Researcher: The target is the acyl carrier protein of Falseniella ignava, from a family that carries growing fatty acid chains.

Target sequence: MNENSETYTVVRDMIVERFGVEEEKVAPSMTFDDLGADSLDVVELVMDIEDRFDIQFDDDRIGELNNIADAIDYIEELKGA

Starting antibody Fv: VH: QVQLVQSGAEVKKPGASVKVSCKASGYTFTNSEVTWVRQAPGQGLEWMGWIYPGRPITNYAQRLQGRVTMTTDTSTSTAYMELRSLRSDDTAVYYCARRTSERKGPGSSITDPWGQGTLVTVSS VL: DIQMTQSPSSLSASVGDRVTITCRASQSVSGNLNWYQQKPGKAPKLLISAASSLQSGVPSRFSGSGSGTDFTLTISSLQPDDFATYYCQQLRFPSETFGQGTKLEIK

This is the structural model for those sequences.
């Protein structure tokens, strides 16, 4: 996962906006638990991502995402499809 | 006022299926999760899963994977929970509830209101 | 799945007593914890969200605290209406779990 990628930058900015965290504290290893996110927070973030990148997450894969890096890797997989 | 009204009590035999309905009113149905929770007689609450209408997105409790399906009909603002291959230990009151965010920061979801509950009895 | 353990399983107390119920998670749930009150034959009623946020219409004698794995519901001066069963619920994505409940009875 490349921290300088366009996908990472976009998702980082979404996380900053939605969760109010400082940009420099967002890192690929950051978990949704680190953000204090509940199920509704994650669902709404996923829907924003789907709209922004014009992709659709598989429901089974959403529950398997542990950190930002996992999310970025999955987004890149779906963009390549 | 926000309201969730569930379908009536059901009696089923082992091996059958049950589909409980939950009709929502007083809010925008597609902007909230619907969670399903059951309670066996004299026992505690057990989370079954949730569905976010509109998209939809579902997530089921691991113990129920393969036996439960949650769906919605957005034209009638109704959520459904179907449980298949019923066993006697599926006897319970089944609740639906709305989950919303207060937008007060992460982790601010509330579960309110709850439906009145639907008793499903599974007996041979 | 995250296990939620409530203590005690049951409790007898008198009107006016200070009551403390605890909930322990098998792994961190941050502040993603709700508390519910349930009376016989009724749906659960949400008391506290996000570990400490008191819901509208819930008396101020109820309070919640904690973060991570250890959480506490406190009733500062027990009233007759407070005899019920109490549940905690963790809401950490993707799974959710209730504690087994604490039955609060009149002494």
């Amino acid at each position: 996962m490349n921290e300088n990628s366009e996908t990472y930058t976009v998702v980082r900015d979404m996380i900053v906006e939605r969760f109010g965290v400082e940009e420099e504290k967002v890192a690929p290893s950051m978990t949704f638990d680190d953000l204090g996110a509940d199920s509704l927070d994650v669902v709404e973030l996923v829907m924003d991502i789907e709209d922004r990148f014009d992709i659709q997450f598989d429901d089974d894969r959403i529950g398997e995402l542990n950190n930002i890096a996992d999310a970025i890797d999955y987004i890149e997989e779906l963009k390549g499809a | 006022q926000v309201q969730l009204v569930q379908s009536g009590a059901e009696v089923k035999k082992p091996g059958a299926s049950v589909k409980v309905s939950c009709k929502a009113s007083g809010y925008t149905f597609t902007n909230s999760e619907v969670t399903w929770v059951r309670q066996a007689p004299g026992q505690g609450l057990e989370w079954m899963g949730w569905i976010y209408p509109g998209r939809p997105i579902t997530n089921y409790a691991q113990r129920l994977q393969g036996r439960v399906t949650m769906t919605t009909d957005t034209s009638t603002s109704t959520a459904y929970m179907e449980l298949r291959s019923l066993r006697s230990d599926d006897t319970a009151v089944y609740y639906c509830a709305r989950r919303t965010s207060e937008r007060k920061g992460p982790g601010s979801s509330i579960t309110d209101p709850w439906g009145q509950g639907t008793l499903v009895t599974v007996s041979s | 799945d995250i296990q939620m353990t409530q203590s005690p399983s049951s409790l007898s107390a008198s009107v006016g007593d200070r009551v403390t119920i605890t909930c322990r998670a098998s792994q961190s749930v941050s502040g993603n914890l709700n508390w519910y009150q349930q009376k016989p034959g009724k749906a659960p009623k949400l008391l506290i969200s996000a570990a400490s946020s008191l819901q509208s219409g819930v008396p101020s004698r109820f309070s919640g605290s904690g973060s991570g794995t250890d959480f506490t519901l406190t009733i500062s001066s027990l009233q007759p209406d407070d005899f019920a069963t109490y549940y905690c619920q963790q809401l950490r994505f993707p799974s959710e779990t209730f504690g087994q409940g604490t039955k609060l009875e009149i002494k």

Where does the antibody sit?

Modeller: On a mostly helical surface, where Leu40, Val42, Val43, Met47 and Ile62 form a hydrophobic patch beside Ser39, bordered by acidic residues such as Asp33, Asp38, Glu44, Glu50 and Asp59. All structures and binding effects here are computed, not measured. Antibody residues are marked HC or LC for heavy or light chain, numbered sequentially along each, and unmarked residues are the target's. Each variant is compared with the template, the best design so far.

Researcher: What does HC Ser109→Pro + LC Phe93→Asp do?

Modeller: HC Ser109 hydrogen-bonds to Asp38 through backbone and side chain, while LC Phe93 lies against Ser39, Val42, Ile62 and Gly63. The pair is expected to reduce affinity sharply, and no reliable binding pose emerges. Proline cannot donate either hydrogen bond, and aspartate brings negative charge to a hydrophobic patch on an acidic protein, so either could be responsible.

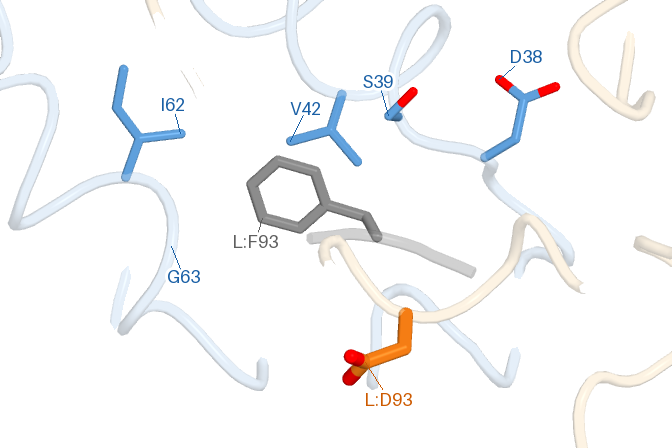
LC Phe93→Asp is overlaid on the template's pose near Ser39, Val42 and Ile62, with the old side chain gray, the new one orange and target residues blue. These views use one predicted model apiece and draw its polar contacts as dashes; the discussion ignores those that don't recur across predictions.

Researcher: And HC Tyr52→Met + LC Arg92→Tyr?

Modeller: HC Tyr52 covers Leu40, Val43 and Met47, and LC Arg92 forms a salt bridge with Asp33. The predicted effect is strongly negative, with the antibody's placement left uncertain. Giving up a broad aromatic face and a complementary charge together may cost too much.

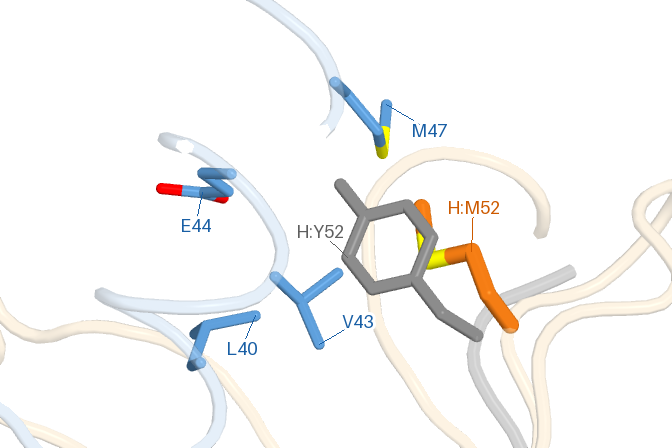
HC Tyr52→Met is overlaid on the template's pose beside Leu40, Val43, Glu44 and Met47.

Researcher: How about HC Ile57→Asn + HC Gly107→Leu?

Modeller: HC Ile57 rests on Val43, Met47 and Ile62, and the backbone of HC Gly107 hydrogen-bonds to Gly36 and Asp41. This variant is computed to be highly unfavorable and has no dependable pose. Polar asparagine probably suits those greasy neighbors poorly, though leucine could also disturb the HC CDR3 loop.

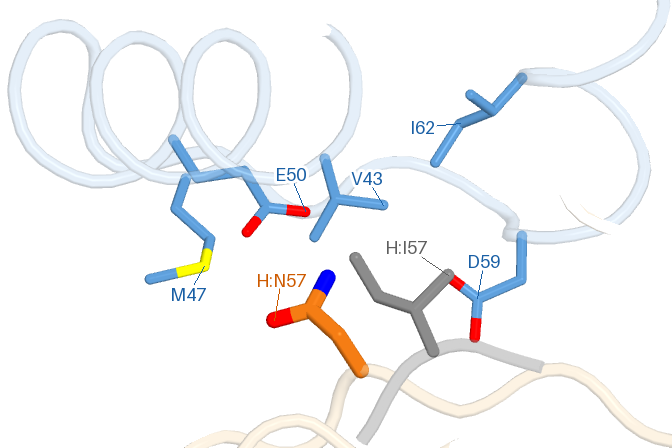
HC Ile57→Asn is shown with Val43, Met47 and Ile62.

Researcher: What happens with LC Ser28→Glu + LC Phe93→Tyr?

Modeller: LC Ser28 has no lasting target contact, whereas LC Phe93 sits on the patch around Val42 and Ile62. The edits are expected to reduce affinity. LC Glu28 makes no steady contact either, and LC Tyr93 only grazes Asp33 and Ser39. The added hydroxyl may be hard to bury there, although extra negative charge near an acidic target could also matter.

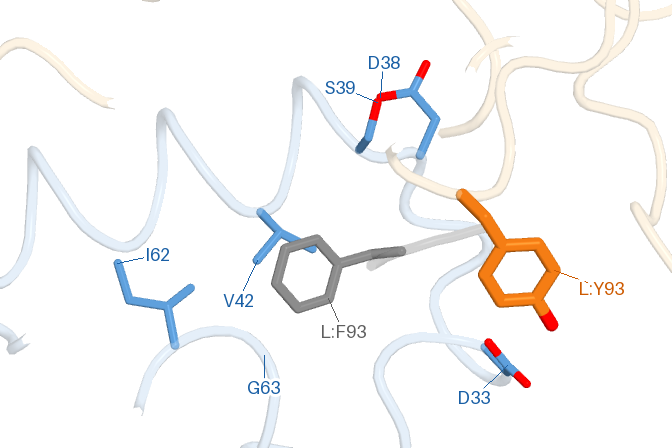
LC Phe93→Tyr is shown with Asp33, Ser39, Val42 and Ile62.

Researcher: Consider HC Gly107→Ser + LC Pro94→His.

Modeller: HC Gly107 has its backbone bonds to Gly36 and Asp41, and LC Pro94 touches Gly63. Here the predicted effect is negative. LC His94 still meets Gly63 and HC Ser107 keeps the Gly36 bond, but the Asp41 bond goes, as does the backbone bond from HC Ser109 to Asp38. The HC loop may have shifted, through either edit.

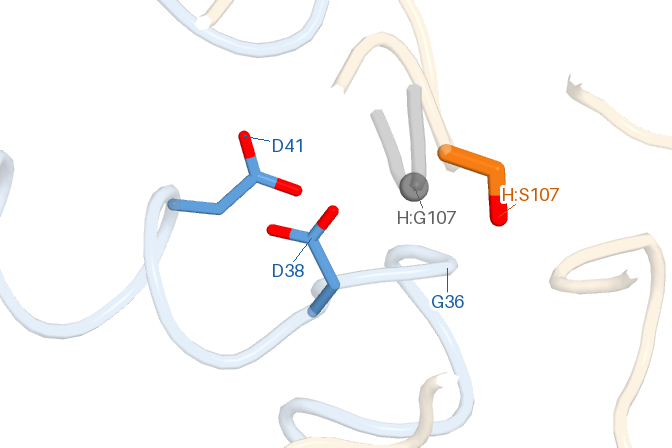
HC Gly107→Ser is shown with Gly36, Asp38 and Asp41.

Researcher: What about HC Ser109→Arg + LC Phe93→Pro?

Modeller: These replace the serine bonded to Asp38 and the ring on Val42 and Ile62. The combination is computed to be very unfavorable, and no convincing complex forms. Arginine complements Asp38 in charge but may not fit a serine's space, while proline offers far less surface than phenylalanine.

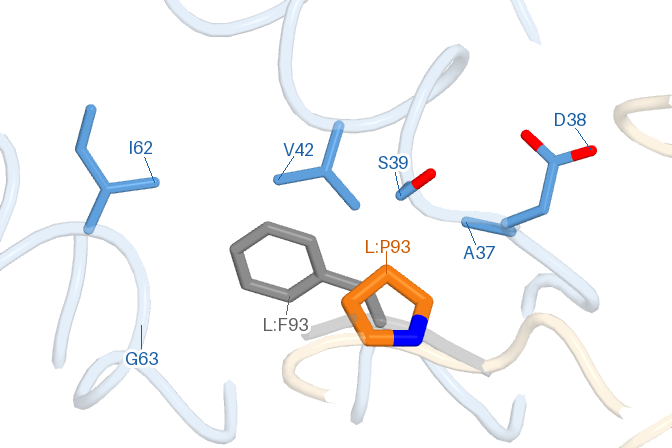
LC Phe93→Pro is overlaid on the template's pose near Ser39, Val42, Ile62 and Gly63.

Researcher: And HC Arg103→Glu + LC Leu91→Asn?

Modeller: HC Arg103 forms a salt bridge with Glu44 but lies close to the like-charged Arg18, and LC Leu91 just brushes Asp38 and Ser39. The predicted effect is neutral, so the template stays. HC Glu103 has no steady contact, and LC Asn91 remains marginal. Losing an attraction and a repulsion together may cancel out, and a new salt bridge from HC Arg99 to Asp38 may offset some lost packing.

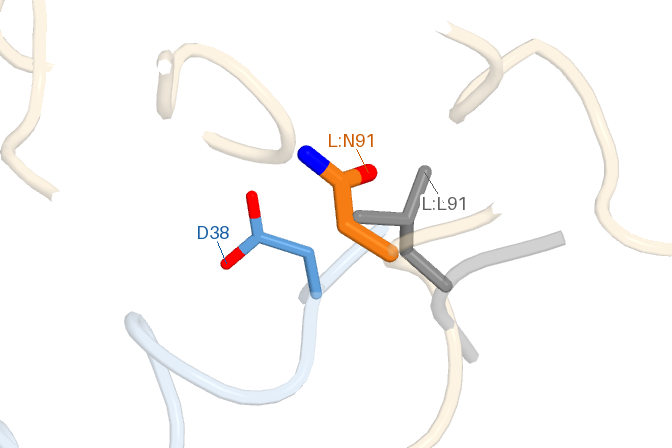
LC Leu91→Asn is shown beside Asp38.

Researcher: How does LC Ser30→Thr + LC Phe93→Gln fare?

Modeller: LC Ser30 hydrogen-bonds to Asp33, and LC Phe93 covers Val42 and Ile62. This pair is expected to reduce affinity. LC Thr30 loses the bond and only skims Gly36, while LC Gln93 leaves the patch and scarcely reaches Asp33. Both backbone bonds of HC Gly107 vanish too, suggesting that the disturbance spreads across the interface.

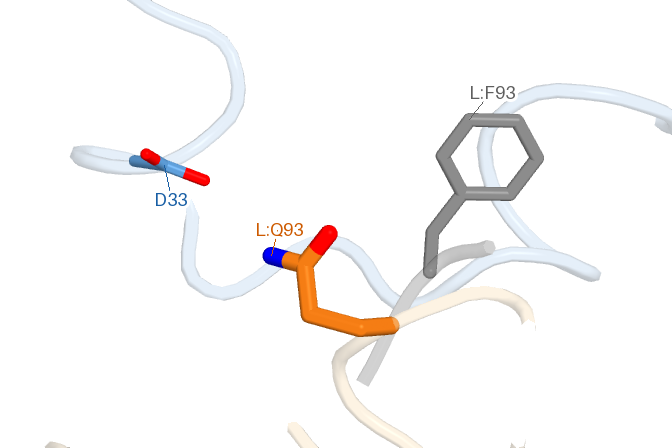
LC Phe93→Gln is shown near Asp33, with the template overlaid on the variant's pose.

Researcher: What of HC Val34→Ile + HC Gly107→Tyr?

Modeller: HC Val34 has no regular target contact, and HC Gly107 bonds to Gly36 and Asp41 through its backbone. The variant is expected to enhance affinity and becomes the template, carrying both edits forward. HC Tyr107 gives up the Asp41 bond but keeps the one to Gly36 and now packs against that residue. Glycine's exposed backbone plausibly offers the ring a flat surface. Elsewhere, HC Tyr52 gains a bond to Glu44 and HC Lys104 a salt bridge to Glu17, while a few contacts lapse. HC Ile34 stays off the target but could help indirectly.

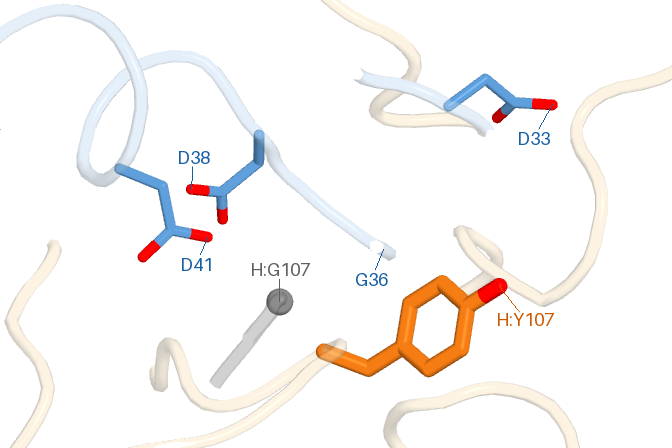
HC Gly107→Tyr is shown with Gly36, Asp38 and Asp41.

Researcher: On that template, what does HC Glu33→Gly + LC Ser30→Ile do?

Modeller: HC Glu33 hydrogen-bonds to Ser39 and packs against it and Leu40, while LC Ser30 bonds to Asp33. The predicted effect is negative and large. HC Gly33 hardly reaches Leu40, and LC Ile30 touches Asp33 without bonding. HC Trp50 picks up contacts with Ser39 and Leu40, apparently too little to replace two polar anchors.

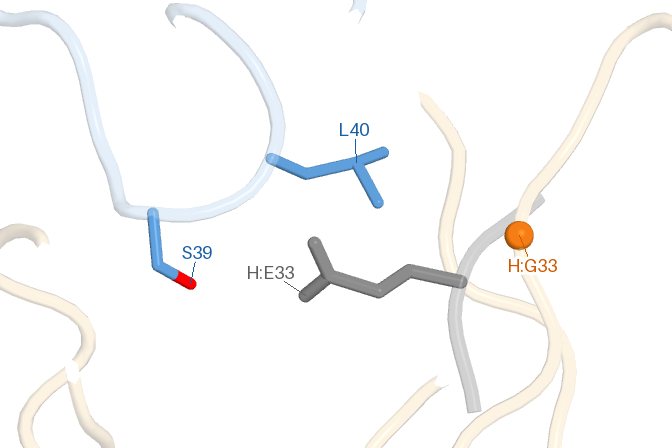
HC Glu33→Gly is shown with Ser39 and Leu40.

Researcher: And HC Pro56→Ser + LC Arg92→Leu?

Modeller: HC Pro56 lightly touches Asp59, and LC Arg92 now rests against Asp33 without a salt bridge. The edits are computed to be unfavorable. HC Ser56 has no stable contact, and LC Leu92 still rests on Asp33, so the contacts explain little. Losing proline's rigidity or a positive charge near the acidic surface might account for it.

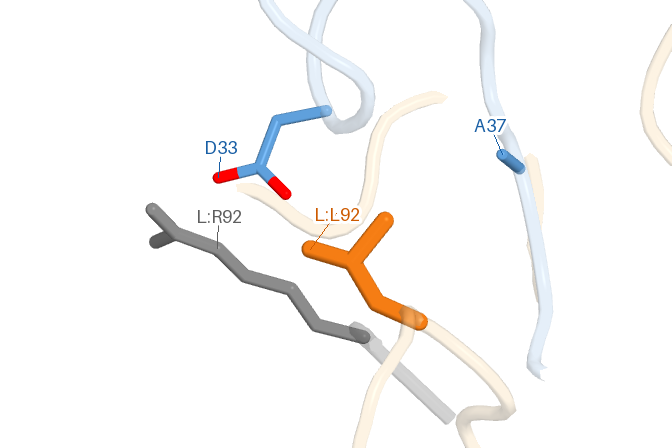
LC Arg92→Leu is shown with Asp33 and Ala37.

Researcher: What happens with HC Asn31→Val + HC Arg55→Tyr?

Modeller: HC Asn31 grazes Glu44, while HC Arg55 makes salt bridges with Glu50 and Asp59 and bonds to the backbone of Phe57. Affinity is expected to stay about the same, and the template is kept. HC Val31 remains peripheral. HC Tyr55 lies across Val43, Val46, Met47, Glu50 and Ile62 and hydrogen-bonds to Glu50. Where hydrophobic patch meets acidic rim, packing can apparently stand in for charge pairing.

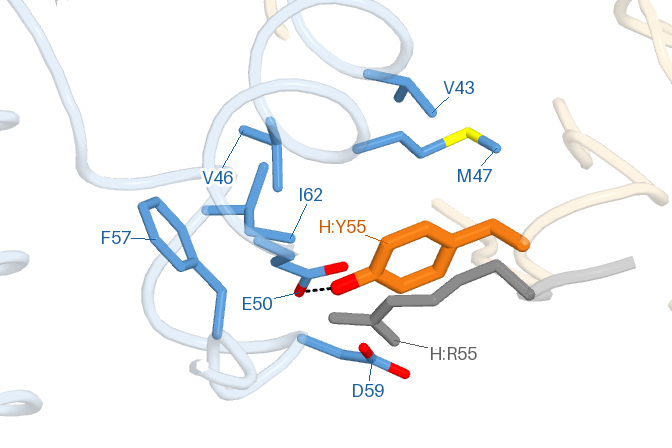
HC Arg55→Tyr is shown with Val43, Val46, Met47, Glu50, Asp59 and Ile62.

Researcher: How about HC Arg99→Tyr + LC Phe93→Trp?

Modeller: HC Arg99 bonds to Ser39 and touches Leu40, and LC Phe93 contacts Asp38, Ser39, Val42, Ile62 and Gly63. The predicted effect is positive, and this variant becomes the template. HC Tyr99 packs against Asp38 and Leu40 and hydrogen-bonds to Asp38. LC Trp93 keeps the old contacts, extends to Phe32, and bonds to the backbones of Ala37 and Leu65. Indole seems well suited, pairing a larger hydrophobic face with a hydrogen-bond donor, but the two edits' contributions cannot be separated. Meanwhile, LC Ser30 gains a bond to the Asp33 backbone, and HC Tyr107 loses its bond to Gly36.

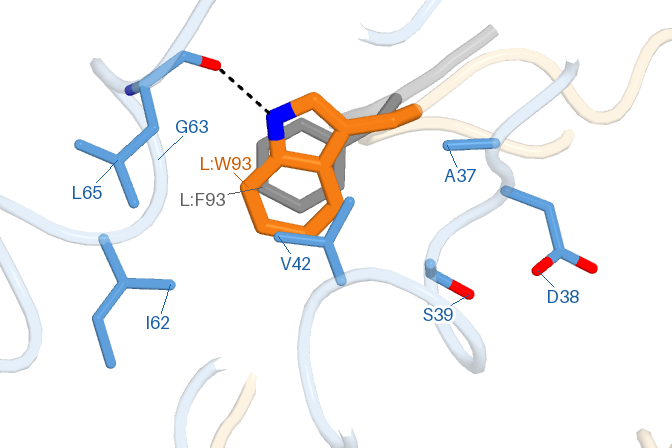
LC Phe93→Trp is shown with Ala37, Asp38, Ser39, Val42, Ile62, Gly63 and Leu65.

Researcher: What does HC Thr111→Ile + LC Ser30→Ile do from there?

Modeller: HC Thr111 makes no sustained target contact, and LC Ser30 bonds to both the side chain and backbone of Asp33. The pair is expected to reduce affinity greatly. HC Ile111 stays clear of the target, and LC Ile30 merely presses against Asp33. Replacing a hydroxyl with hydrocarbon beside a carboxylate is the likelier cause, since both variants with LC Ile30 fall far behind, though neither tests it alone.

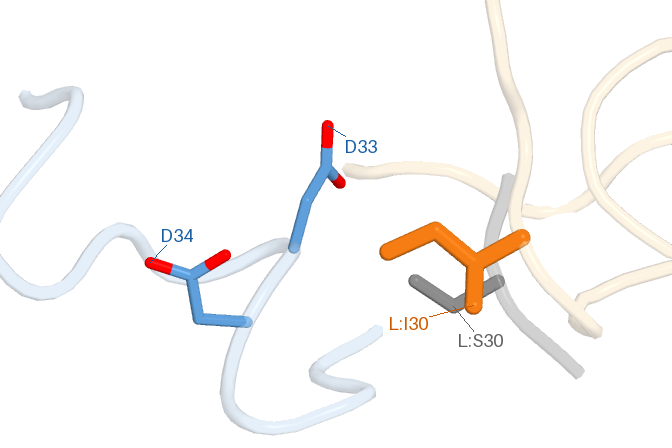
LC Ser30→Ile is shown with Asp33 and Asp34.

Researcher: And HC Pro56→Ser + HC Tyr107→Gly?

Modeller: HC Pro56 brushes Asp59, and HC Tyr107 lies on Gly36. This variant is computed to be unfavorable. HC Ser56 stays marginal, and HC Gly107 regains backbone bonds to Gly36 and Asp41. However, HC Tyr99 switches its bonding from Asp38 to Ser39, and LC Ser30 lets go of Asp33. The ring may help hold the pose, but HC Ser56 also appears in an earlier setback and could be to blame.

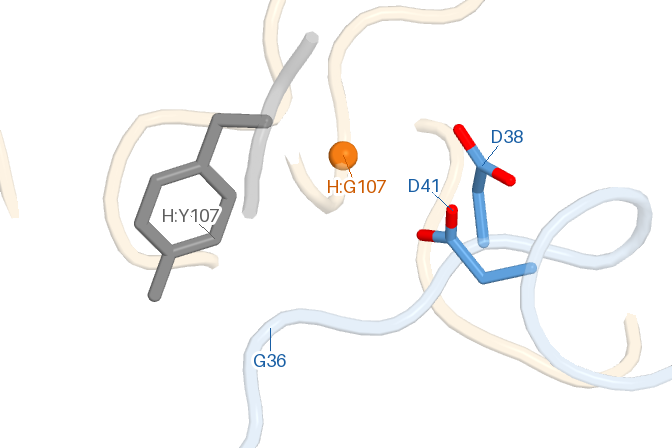
HC Tyr107→Gly is shown with Gly36, Asp38 and Asp41.

Researcher: Which design is best overall?

Modeller: The one carrying HC Val34→Ile + HC Arg99→Tyr + HC Gly107→Tyr + LC Phe93→Trp. Together these are expected to enhance affinity greatly over the start, although the predicted interface is only moderately certain.

Final sequence: VH: QVQLVQSGAEVKKPGASVKVSCKASGYTFTNSEITWVRQAPGQGLEWMGWIYPGRPITNYAQRLQGRVTMTTDTSTSTAYMELRSLRSDDTAVYYCARYTSERKGPYSSITDPWGQGTLVTVSS VL: DIQMTQSPSSLSASVGDRVTITCRASQSVSGNLNWYQQKPGKAPKLLISAASSLQSGVPSRFSGSGSGTDFTLTISSLQPDDFATYYCQQLRWPSETFGQGTKLEIK

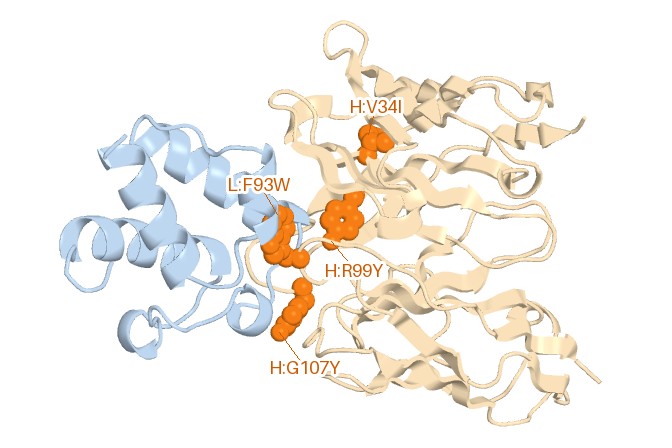
The whole final complex is shown with the target pale blue, the antibody pale orange and the changed side chains as orange spheres.

Researcher: So what does this target want from a binder?

Modeller: The predictions favor broad hydrophobic cover ringed by hydrogen bonds, with the caveat that every edit comes paired with another. LC Trp93 covers Val42 and Ile62, while HC Trp50, HC Tyr52 and HC Ile57 surround Val43. HC Tyr99 suits the junction of Asp38 and Leu40, and HC Tyr107 lies on Gly36. Polar partners come from LC Ser30 for Asp33, HC Ser109 for Asp38, and HC Glu33 and LC Glu96 for Ser39. At HC position 55, facing Glu50, arginine and tyrosine both appear workable.

The predictions argue against small or polar side chains at LC position 93, even tyrosine, and against stripping the hydrogen bonds from LC Ser30 or HC Glu33. More tentatively, they favor keeping HC Pro56 and LC Arg92. Acidic as the target is, the best predicted design has less positive charge than the start and more aromatic surface.